Nanobody substitutions against thioredoxin: questions and answers

Target, thioredoxin from Alistipes (the chain shown may be one domain of it): MKDFDKIIWRDAVTLADFFATWCGPCQAMVPVIDRFQTEMNGRADVYRIDVDDPDMLEIVRRYNISSVPTLVIFRRGEVLWRRSGLIGYRELREAFDTIEQREHAVHH
Starting binder, a nanobody, numbered sequentially along the chain: QVQLQESGGGLVQAGGSLRLSCAASGSISSKSTWTWYRQAPGKQREWVATMSRRGFESYASSVEGRFTLSRDNAKNTVYLQMNSLKPEDTAVYYCNLKRQGKDYWGQGTQVTVSS

Predicted complex (target, then binder):
């Protein structure tokens, strides 16, 4: 999936995990992201983006990703939430639930 | 070759701030990796933060949100801004520079945080 721009412009919610292979806390984030992906069961798309991947340079610059790990939630091209540093599943889930409730209120 | 000089350490009360500097002498590339480590008495050296060749930052969980890296390429210097200091941050802080497969180390600078 090389056209990340088209993915974040969709109506579906996308969680992006910006990481680097040399980043210890990024490895600790993996089980959190895996659990989130499983529990969402299709309610959100999950992508992991290596900031050192040349194909991702433009996206990394556009959204001013300067530290890893960084999590960003997108929908329809908009950043709905972002957080830098390692977080746990509960914090991620609470953020997602708040965003989902807000998006339902705005569009319904 | 490259020599590193840390500075900015000292004694500070809990909740205070310090800014460490690591200045490199000699010819270096902006494509170097800079890492801060720290070592408290009787403990193993601990990774604190890294700024990659391309400028991406990563922080140990114990310092995330309190410590910030920055770089001044004109001065061949990396900084570690340390805010909201805790007694647990007391250590000798070491700067490491990795360039072309070689590691360069500074002498360390002492940071002491009193309660």
């Amino acid at each position: 999936m090389k056209d990340f721009d088209k993915i974040i412009w969709r109506d579906a919610v996308t969680l992006a995990d910006f990481f680097a292979t040399w980043c210890g806390p990024c490895q600790a984030m993996v089980p959190v992201i895996d659990r989130f992906q499983t529990e969402m069961n299709g309610r959100a798309d999950v992508y992991r983006i290596d900031v050192d991947d040349p194909d991702m340079l433009e996206i990394v610059r556009r959204y001013n990703i300067s530290s890893v790990p960084t999590l960003v939630i997108f929908r329809r091209g908009e950043v709905l939430w972002r957080r830098s540093g390692l977080i746990g599943y509960r914090e991620l889930r609470e953020a997602f639930d708040t965003i989902e409730q807000r998006e339902h209120a705005v569009h319904h | 070759q490259v020599q590193l000089q840390e500075s900015g350490g000292g004694l500070v009360q809990a909740g205070g701030s310090l800014r460490l500097s690591c200045a490199a002498s000699g010819s270096i590339s902006s494509k170097s990796t800079w890492t801060w480590y720290r070592q408290a008495p009787g403990k193993q050296r601990e990774w604190v933060a890294t700024m990659s060749r391309r400028g991406f930052e990563s922080y140990a969980s114990s310092v995330e949100g309190r410590f910030t890296l920055s770089r001044d390429n004109a001065k061949n210097t990396v900084y570690l801004q340390m805010n909201s200091l805790k007694p647990e941050d007391t250590a000798v802080y070491y700067c490491n520079l990795k360039r072309q497969g070689k590691d360069y180390w500074g002498q360390g600078t002492q940071v002491t945080v009193s309660s």

Every structure and outcome below is computed by a structure prediction model, and none has been measured in an experiment.

Q: The template is the starting nanobody. In its CDR2, Ser58 packs against the target's Trp22 and its side chain hydrogen-bonds to the backbone of the target's Val68, while the neighbouring Tyr59 only grazes the target's Pro25. The variant carries two substitutions, S58F and Y59F. Does it enhance predicted binding to the target?

A: No, it is predicted to reduce binding, so the template stays as it is. The model finds no reliable placement for the variant, so there are no new contacts to describe. A likely reason is that phenylalanine at 58 is much larger than serine and cannot make the hydrogen bond to Val68. The two substitutions arrive together, so their shares cannot be separated.

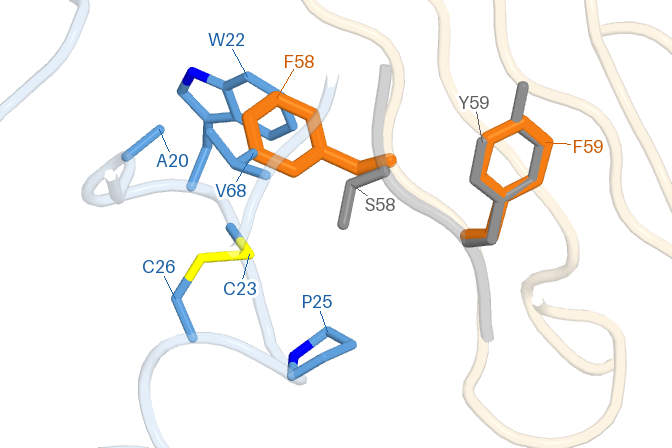
S58F and Y59F laid onto the earlier design's pose, with the old side chains in gray, the new ones in orange and the target's Ala20, Trp22, Cys23, Pro25, Cys26 and Val68 in blue. Throughout, dashed lines are the polar contacts of just the one model drawn; the text follows the consensus of the predictions, so the two can differ.

Q: Take Tyr59 alone. It sits at the end of CDR2, and its only contact is that light touch on the target's Pro25. The substitution is Y59M. Claim: the Y59M variant and the template are predicted to bind the target about equally. True or false?

A: False; the variant is predicted to bind worse, and the template is kept. No dependable pose comes out of the model. Methionine lacks both the aromatic ring and the hydroxyl of tyrosine, and losing one or both may matter. The slight contact with Pro25 does not explain the result by itself.

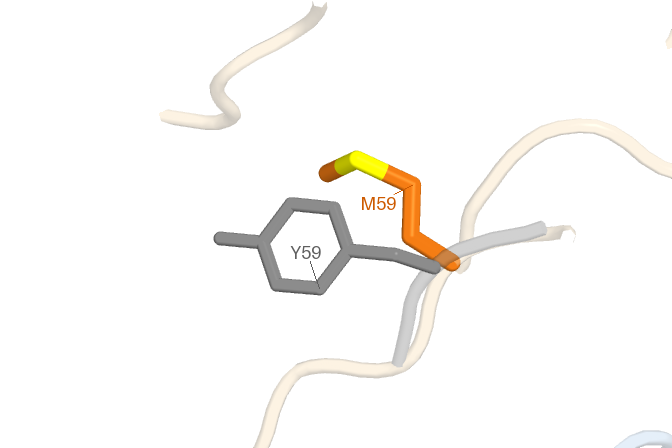
Y59M in close-up, with no target residue close enough to be drawn.

Q: Ser52 and Ser58, both in CDR2, pack against the target's Trp22, and Ser58 also holds its side-chain hydrogen bond to the backbone of Val68. The variant combines S52G and S58H. Characterise its predicted binding outcome.

A: Impaired binding is predicted, and the template carries on unchanged. Again the variant has no pose worth trusting. One inference is that the pair upsets the packing around Trp22: glycine takes away a side chain at 52, and histidine puts a far bulkier one at 58. Which of the two does more harm is not shown.

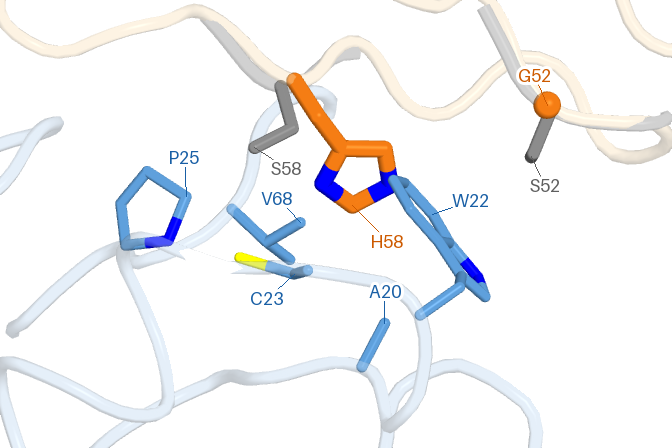
S52G and S58H laid onto the earlier design's pose, with the target's Ala20, Trp22, Cys23, Pro25 and Val68.

Q: Arg54, in the middle of CDR2, forms a salt bridge with the target's Asp52, and its side chain also hydrogen-bonds to the backbone of the target's Val51. The substitution is R54S. Is this variant an upgrade over the template for predicted binding?

A: No, it's a downgrade by prediction, so Arg54 remains in the template. The model cannot place the variant with confidence. The likely reason is charge: serine is short and neutral, so it cannot form a salt bridge with the negatively charged Asp52.

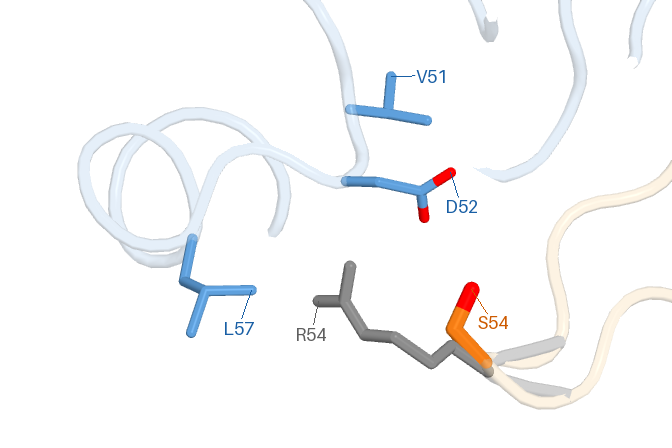
R54S laid onto the earlier design's pose, with the target's Val51, Asp52 and Leu57.

Q: Back to Tyr59 and its faint contact with the target's Pro25. This time the substitution is Y59I, which brings in a branched, purely greasy side chain. Does the Y59I variant enhance predicted binding?

A: No, the prediction is reduced binding, and the template does not change. No trustworthy pose emerges. As with methionine, isoleucine gives up the ring and the hydroxyl together. Since Tyr59 makes so little contact with the target, its value may lie in supporting the loop, though the contacts cannot confirm that.

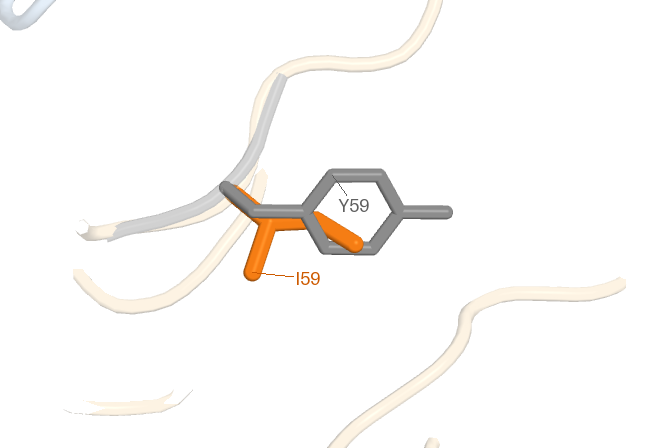
Y59I in close-up, with no target residue close enough to be drawn.

Q: Two CDR2 positions change at once. Arg54 has its salt bridge to the target's Asp52 and its hydrogen bond to the backbone of Val51. Phe56 packs against the target's Trp22, Val51, Val60 and Ser66. The variant carries R54K and F56M. Claim: it and the template are predicted to bind about equally. True or false?

A: False; the variant is predicted to bind better, and it becomes the new template. Met56 now packs against Trp22, Val51, Ile65, Ser66, Ser67 and Val68, a wider set of neighbours than Phe56 had, though Val60 drops out. Lys54 only brushes Asp52. A plausible reading is that flexible, greasy methionine suits this mostly nonpolar patch, but the two substitutions were made together, so neither can be given the credit.

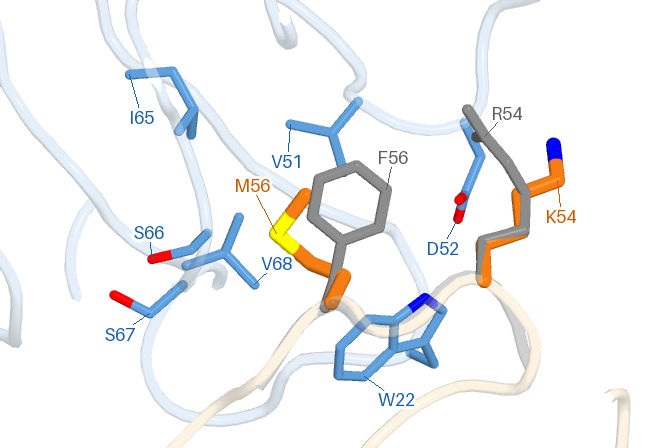
R54K and F56M in close-up, with the target's Trp22, Val51, Asp52, Ile65, Ser66, Ser67 and Val68.

Q: In the new template, Met56 reaches the target residues just listed. Beside it, Glu57 pairs backbone to backbone with the target's Ser66 and Val68 and packs against Ser67. The variant carries M56W and E57Y. Characterise its predicted binding outcome.

A: Badly impaired binding is predicted, and the template with Lys54 and Met56 is retained. The model offers no credible pose. Both new side chains are large and aromatic, so crowding is a reasonable guess. This variant alone cannot say which of them is responsible.

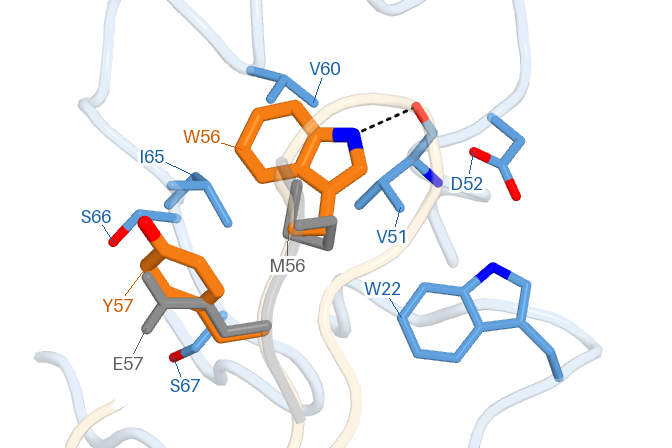
M56W and E57Y in close-up, with the target's Trp22, Val51, Asp52, Val60, Ile65, Ser66 and Ser67.

Q: Ser58 returns, now on its own. In the current template it packs against the target's Trp22 and Val68 and keeps its side-chain hydrogen bond to the backbone of Val68. The substitution is S58I. Is the variant an upgrade over the template for predicted binding?

A: No, it's a steep downgrade by prediction, and serine stays. The variant is left without a reliable pose. Isoleucine is bulkier than serine and its side chain cannot hydrogen-bond, so the link to Val68 has no replacement.

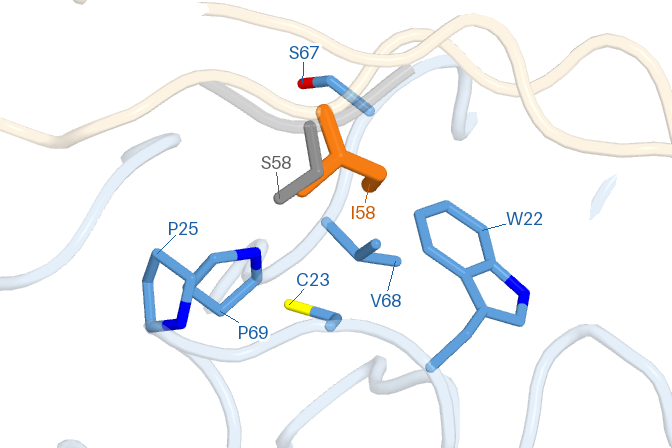
S58I laid onto the earlier design's pose, with the target's Trp22, Cys23, Pro25, Ser67, Val68 and Pro69.

Q: Lys102 lies in CDR3, away from the contacts made by CDR2, and has no steady contact with the target. The substitution is K102R. Does this variant enhance predicted binding?

A: No, predicted binding is about the same, and the template is kept. Arg102 makes no steady contact with the target either. That fits a swap of one positively charged side chain for another at a place that does not touch the target.

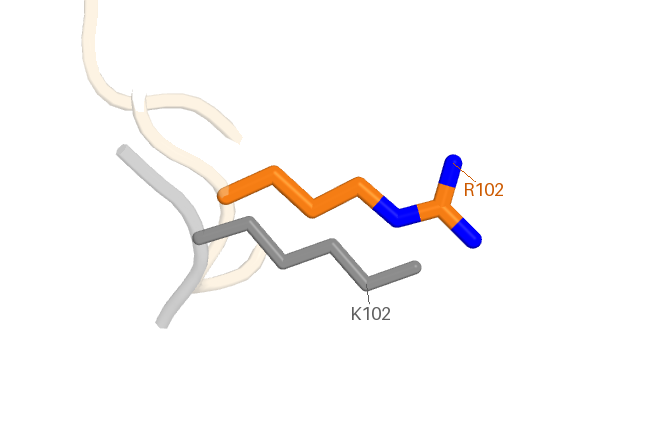
K102R in close-up, with no target residue close enough to be drawn.

Q: Lys54 lightly touches the target's Asp52. The substitution K54D replaces its positive charge with a negative one. Claim: the K54D variant and the template are predicted to bind the target about equally. True or false?

A: False; the variant is predicted to bind far worse, so Lys54 remains. No confident placement is found. The simplest inference is repulsion, since an aspartate here would bring a second negative charge towards Asp52.

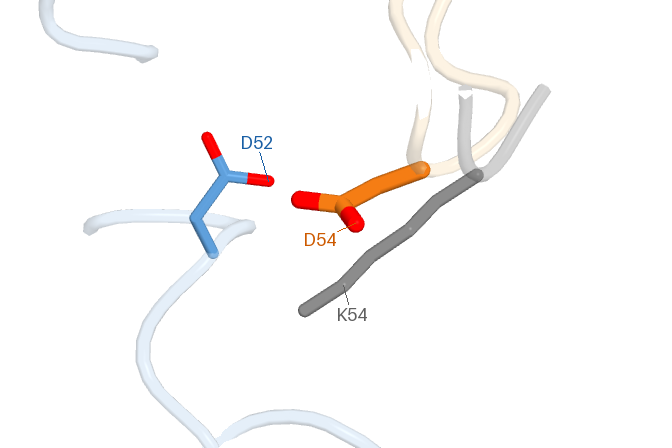
K54D laid onto the earlier design's pose, with the target's Asp52.

Q: The next variant joins K54E to E57Q. Lys54 has its light touch on the target's Asp52, and Glu57 has its backbone pairing with Ser66 and Val68 and its packing against Ser67. Characterise the predicted binding outcome.

A: Strongly impaired binding is predicted, and the template stands. Once more there is no dependable pose. Glutamate at 54 again places negative charge near Asp52, which agrees with the K54D result. The part played by E57Q, which removes a charge but keeps a similar size, cannot be told from this pair.

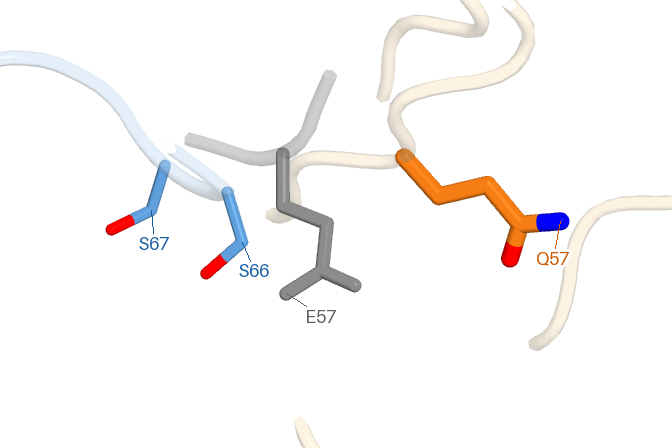
E57Q from the K54E, E57Q variant in close-up, with the target's Ser66 and Ser67.

Q: Ser58 still packs against the target's Trp22 and Val68 and hydrogen-bonds through its side chain to the backbone of Val68. The substitution S58R brings in a long, positively charged side chain. Is the variant an upgrade over the template for predicted binding?

A: No, it's a large downgrade by prediction, and the template keeps its serine. The model cannot settle the variant on the target. Arginine can form hydrogen bonds, so losing that ability is not the explanation here; its much greater size is the likelier problem.

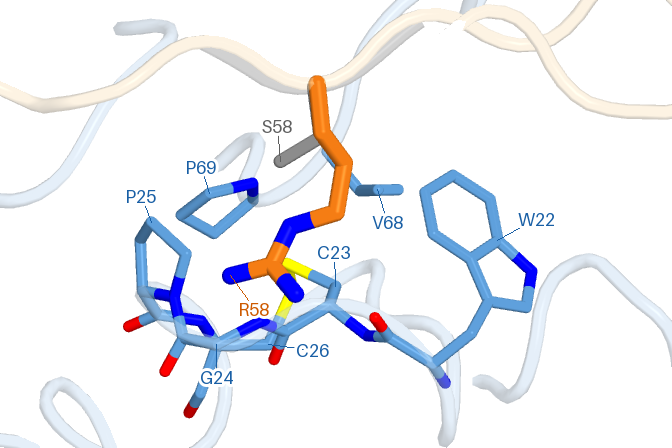
S58R laid onto the earlier design's pose, with the target's Trp22, Cys23, Gly24, Pro25, Cys26, Val68 and Pro69.

Q: Ser52 packs against the target's Trp22. The substitution is S52H, which exchanges a small polar side chain for a larger, ring-shaped one. Does the S52H variant enhance predicted binding?

A: No, it is predicted to reduce binding greatly, and Ser52 is kept. No believable pose is returned. Histidine might have been expected to stack on a tryptophan, but the added bulk probably does not fit where serine sits.

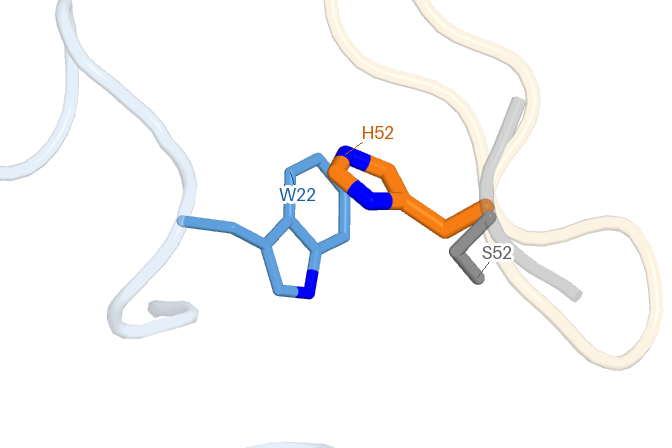
S52H laid onto the earlier design's pose, with the target's Trp22.

Q: Met56 packs against the target's Trp22, Val51, Ile65, Ser66, Ser67 and Val68. Here M56W is made without any partner. Claim: the M56W variant and the template are predicted to bind the target about equally. True or false?

A: False; the variant is predicted to bind far worse, and Met56 stays. The model has no secure pose for it. So tryptophan at 56 is enough to spoil the prediction without E57Y beside it. Its side chain is larger and more rigid than methionine's, which may be more than this site can take.

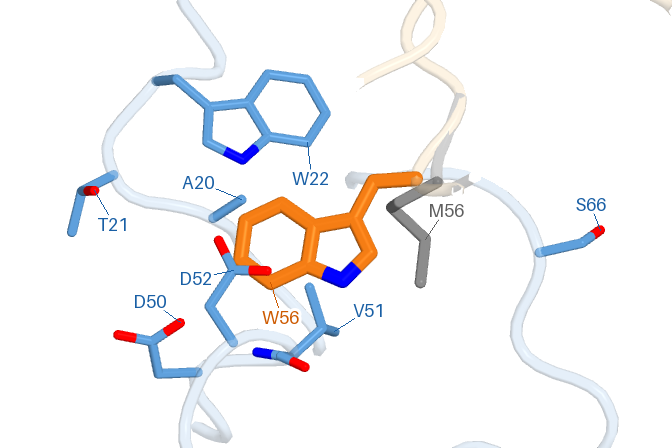
M56W laid onto the earlier design's pose, with the target's Ala20, Thr21, Trp22, Asp50, Val51, Asp52 and Ser66.

Q: Arg53 is in CDR2, next to Lys54, but has no steady contact with the target. The substitution is R53P. Characterise the predicted binding outcome.

A: Improved binding is predicted, and the R53P variant becomes the new template. Pro53 has no steady contact with the target either, so the contacts do not explain the gain. Proline restricts the backbone, and a stiffer loop is one possible reason, but that remains a guess.

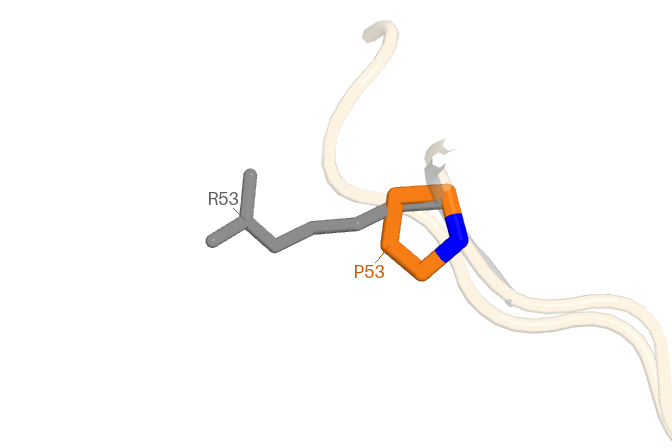
R53P in close-up, with no target residue close enough to be drawn.

Q: In the template that now carries Pro53, Ser58 packs against the target's Trp22 and hydrogen-bonds through its side chain to the backbone of Val68. The substitution S58G strips that side chain away. Is this variant an upgrade over the template for predicted binding?

A: No, the prediction is a severe downgrade, and serine remains. There is no reliable pose. Glycine adds no bulk, so crowding cannot be the cause; the missing hydroxyl, and with it the hydrogen bond to Val68, is the likelier one.

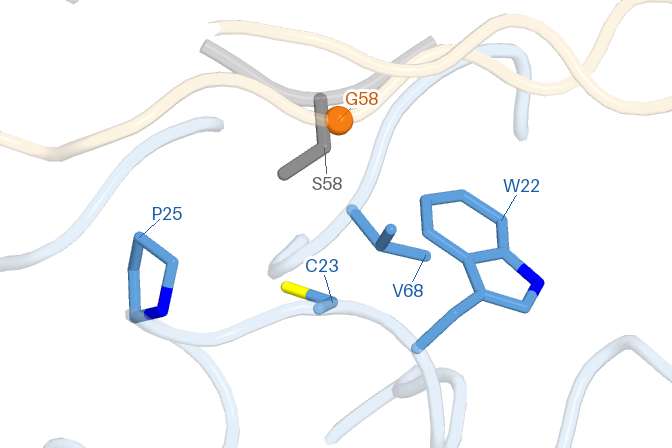
S58G in close-up, with the target's Trp22, Cys23, Pro25 and Val68.

Q: Met56 has its broad packing against the target, from Trp22 and Val51 to the stretch from Ile65 to Val68. Glu57 pairs through its backbone with Ser66 and Val68 and packs against Ser67. The variant carries M56S and E57Q. Does it enhance predicted binding?

A: No, binding is predicted to fall sharply, and the template is unchanged. The model gives no pose to rely on. Serine is too small and polar to replace methionine's greasy packing, which is a likely cause, but E57Q comes with it and its share is unknown.

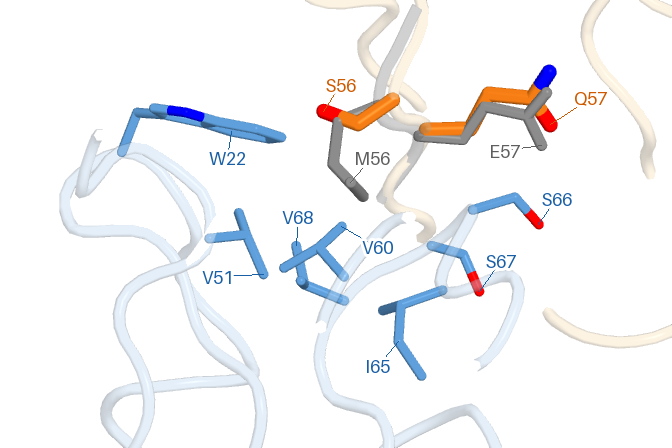
M56S and E57Q laid onto the earlier design's pose, with the target's Trp22, Val51, Val60, Ile65, Ser66, Ser67 and Val68.

Q: Now Glu57 changes alone. Its backbone hydrogen-bonds to the backbone of the target's Ser66 and Val68, and it packs against Ser67. The substitution E57K reverses its charge. Claim: the E57K variant and the template are predicted to bind the target about equally. True or false?

A: False; the variant is predicted to bind better, and it becomes the template. Lys57 keeps the same backbone pairing and the same packing against Ser67, so the listed contacts do not account for the gain. The clear difference is the charge, and a positive one may suit this part of the target better.

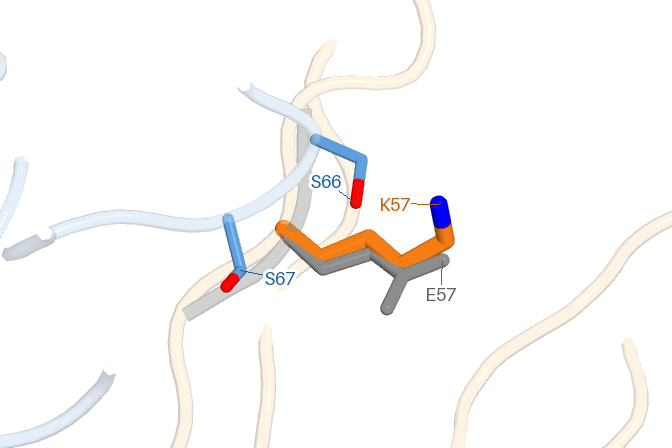
E57K in close-up, with the target's Ser66 and Ser67.

The best design overall is this last variant, which differs from the starting nanobody by R53P, R54K, F56M and E57K. It is predicted to bind far better than the start, although the model is only moderately confident in its interface.

Final binder: QVQLQESGGGLVQAGGSLRLSCAASGSISSKSTWTWYRQAPGKQREWVATMSPKGMKSYASSVEGRFTLSRDNAKNTVYLQMNSLKPEDTAVYYCNLKRQGKDYWGQGTQVTVSS

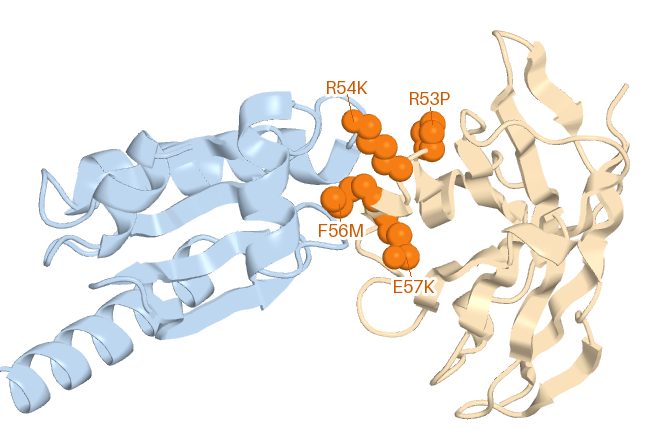
The whole final complex, with the target in pale blue, the binder in pale orange and the side chains that differ from the start as orange spheres.

What does this target want from a binder? The predictions favor a CDR2 that lies along Trp22, Val51 and the stretch from Ile65 to Val68. Trp22 belongs to the active-site motif typical of thioredoxins.

Position 58 gives the most consistent lesson. It wants serine, which is small and can hydrogen-bond to the backbone of Val68. Isoleucine, arginine and glycine each fail alone in the predictions, and phenylalanine and histidine fail in company. Position 52, against Trp22, also favors serine: histidine does badly alone, and glycine does badly alongside S58H.

Position 56 favors a greasy, flexible side chain. Methionine is in the best design, tryptophan is predicted to be far worse, and serine does poorly when paired with E57Q. Methionine's gain over phenylalanine came together with R54K, so it is not proven separately.

Position 54 faces Asp52 and favors a positive charge. Aspartate is strongly disfavored, serine is disfavored, and glutamate fails in a pair. Whether lysine beats arginine is not isolated. At 57, the backbone pairing with Ser66 and Val68 survives the change to lysine, which is preferred to glutamate; glutamine and tyrosine appear only in failing pairs.

Tyrosine is best left at 59, where methionine and isoleucine both do worse, and proline is favored at 53, for reasons the contacts do not show. Position 102 tolerates a lysine-to-arginine swap.

Trp47 on Pro25, Thr50 on Trp22, and Glu64 on Ser84 and Gly85 complete the predicted interface. None of them was varied, so keeping them is the cautious choice. Above all, the predictions advise against bulk at 52 and 58 and negative charge at 54.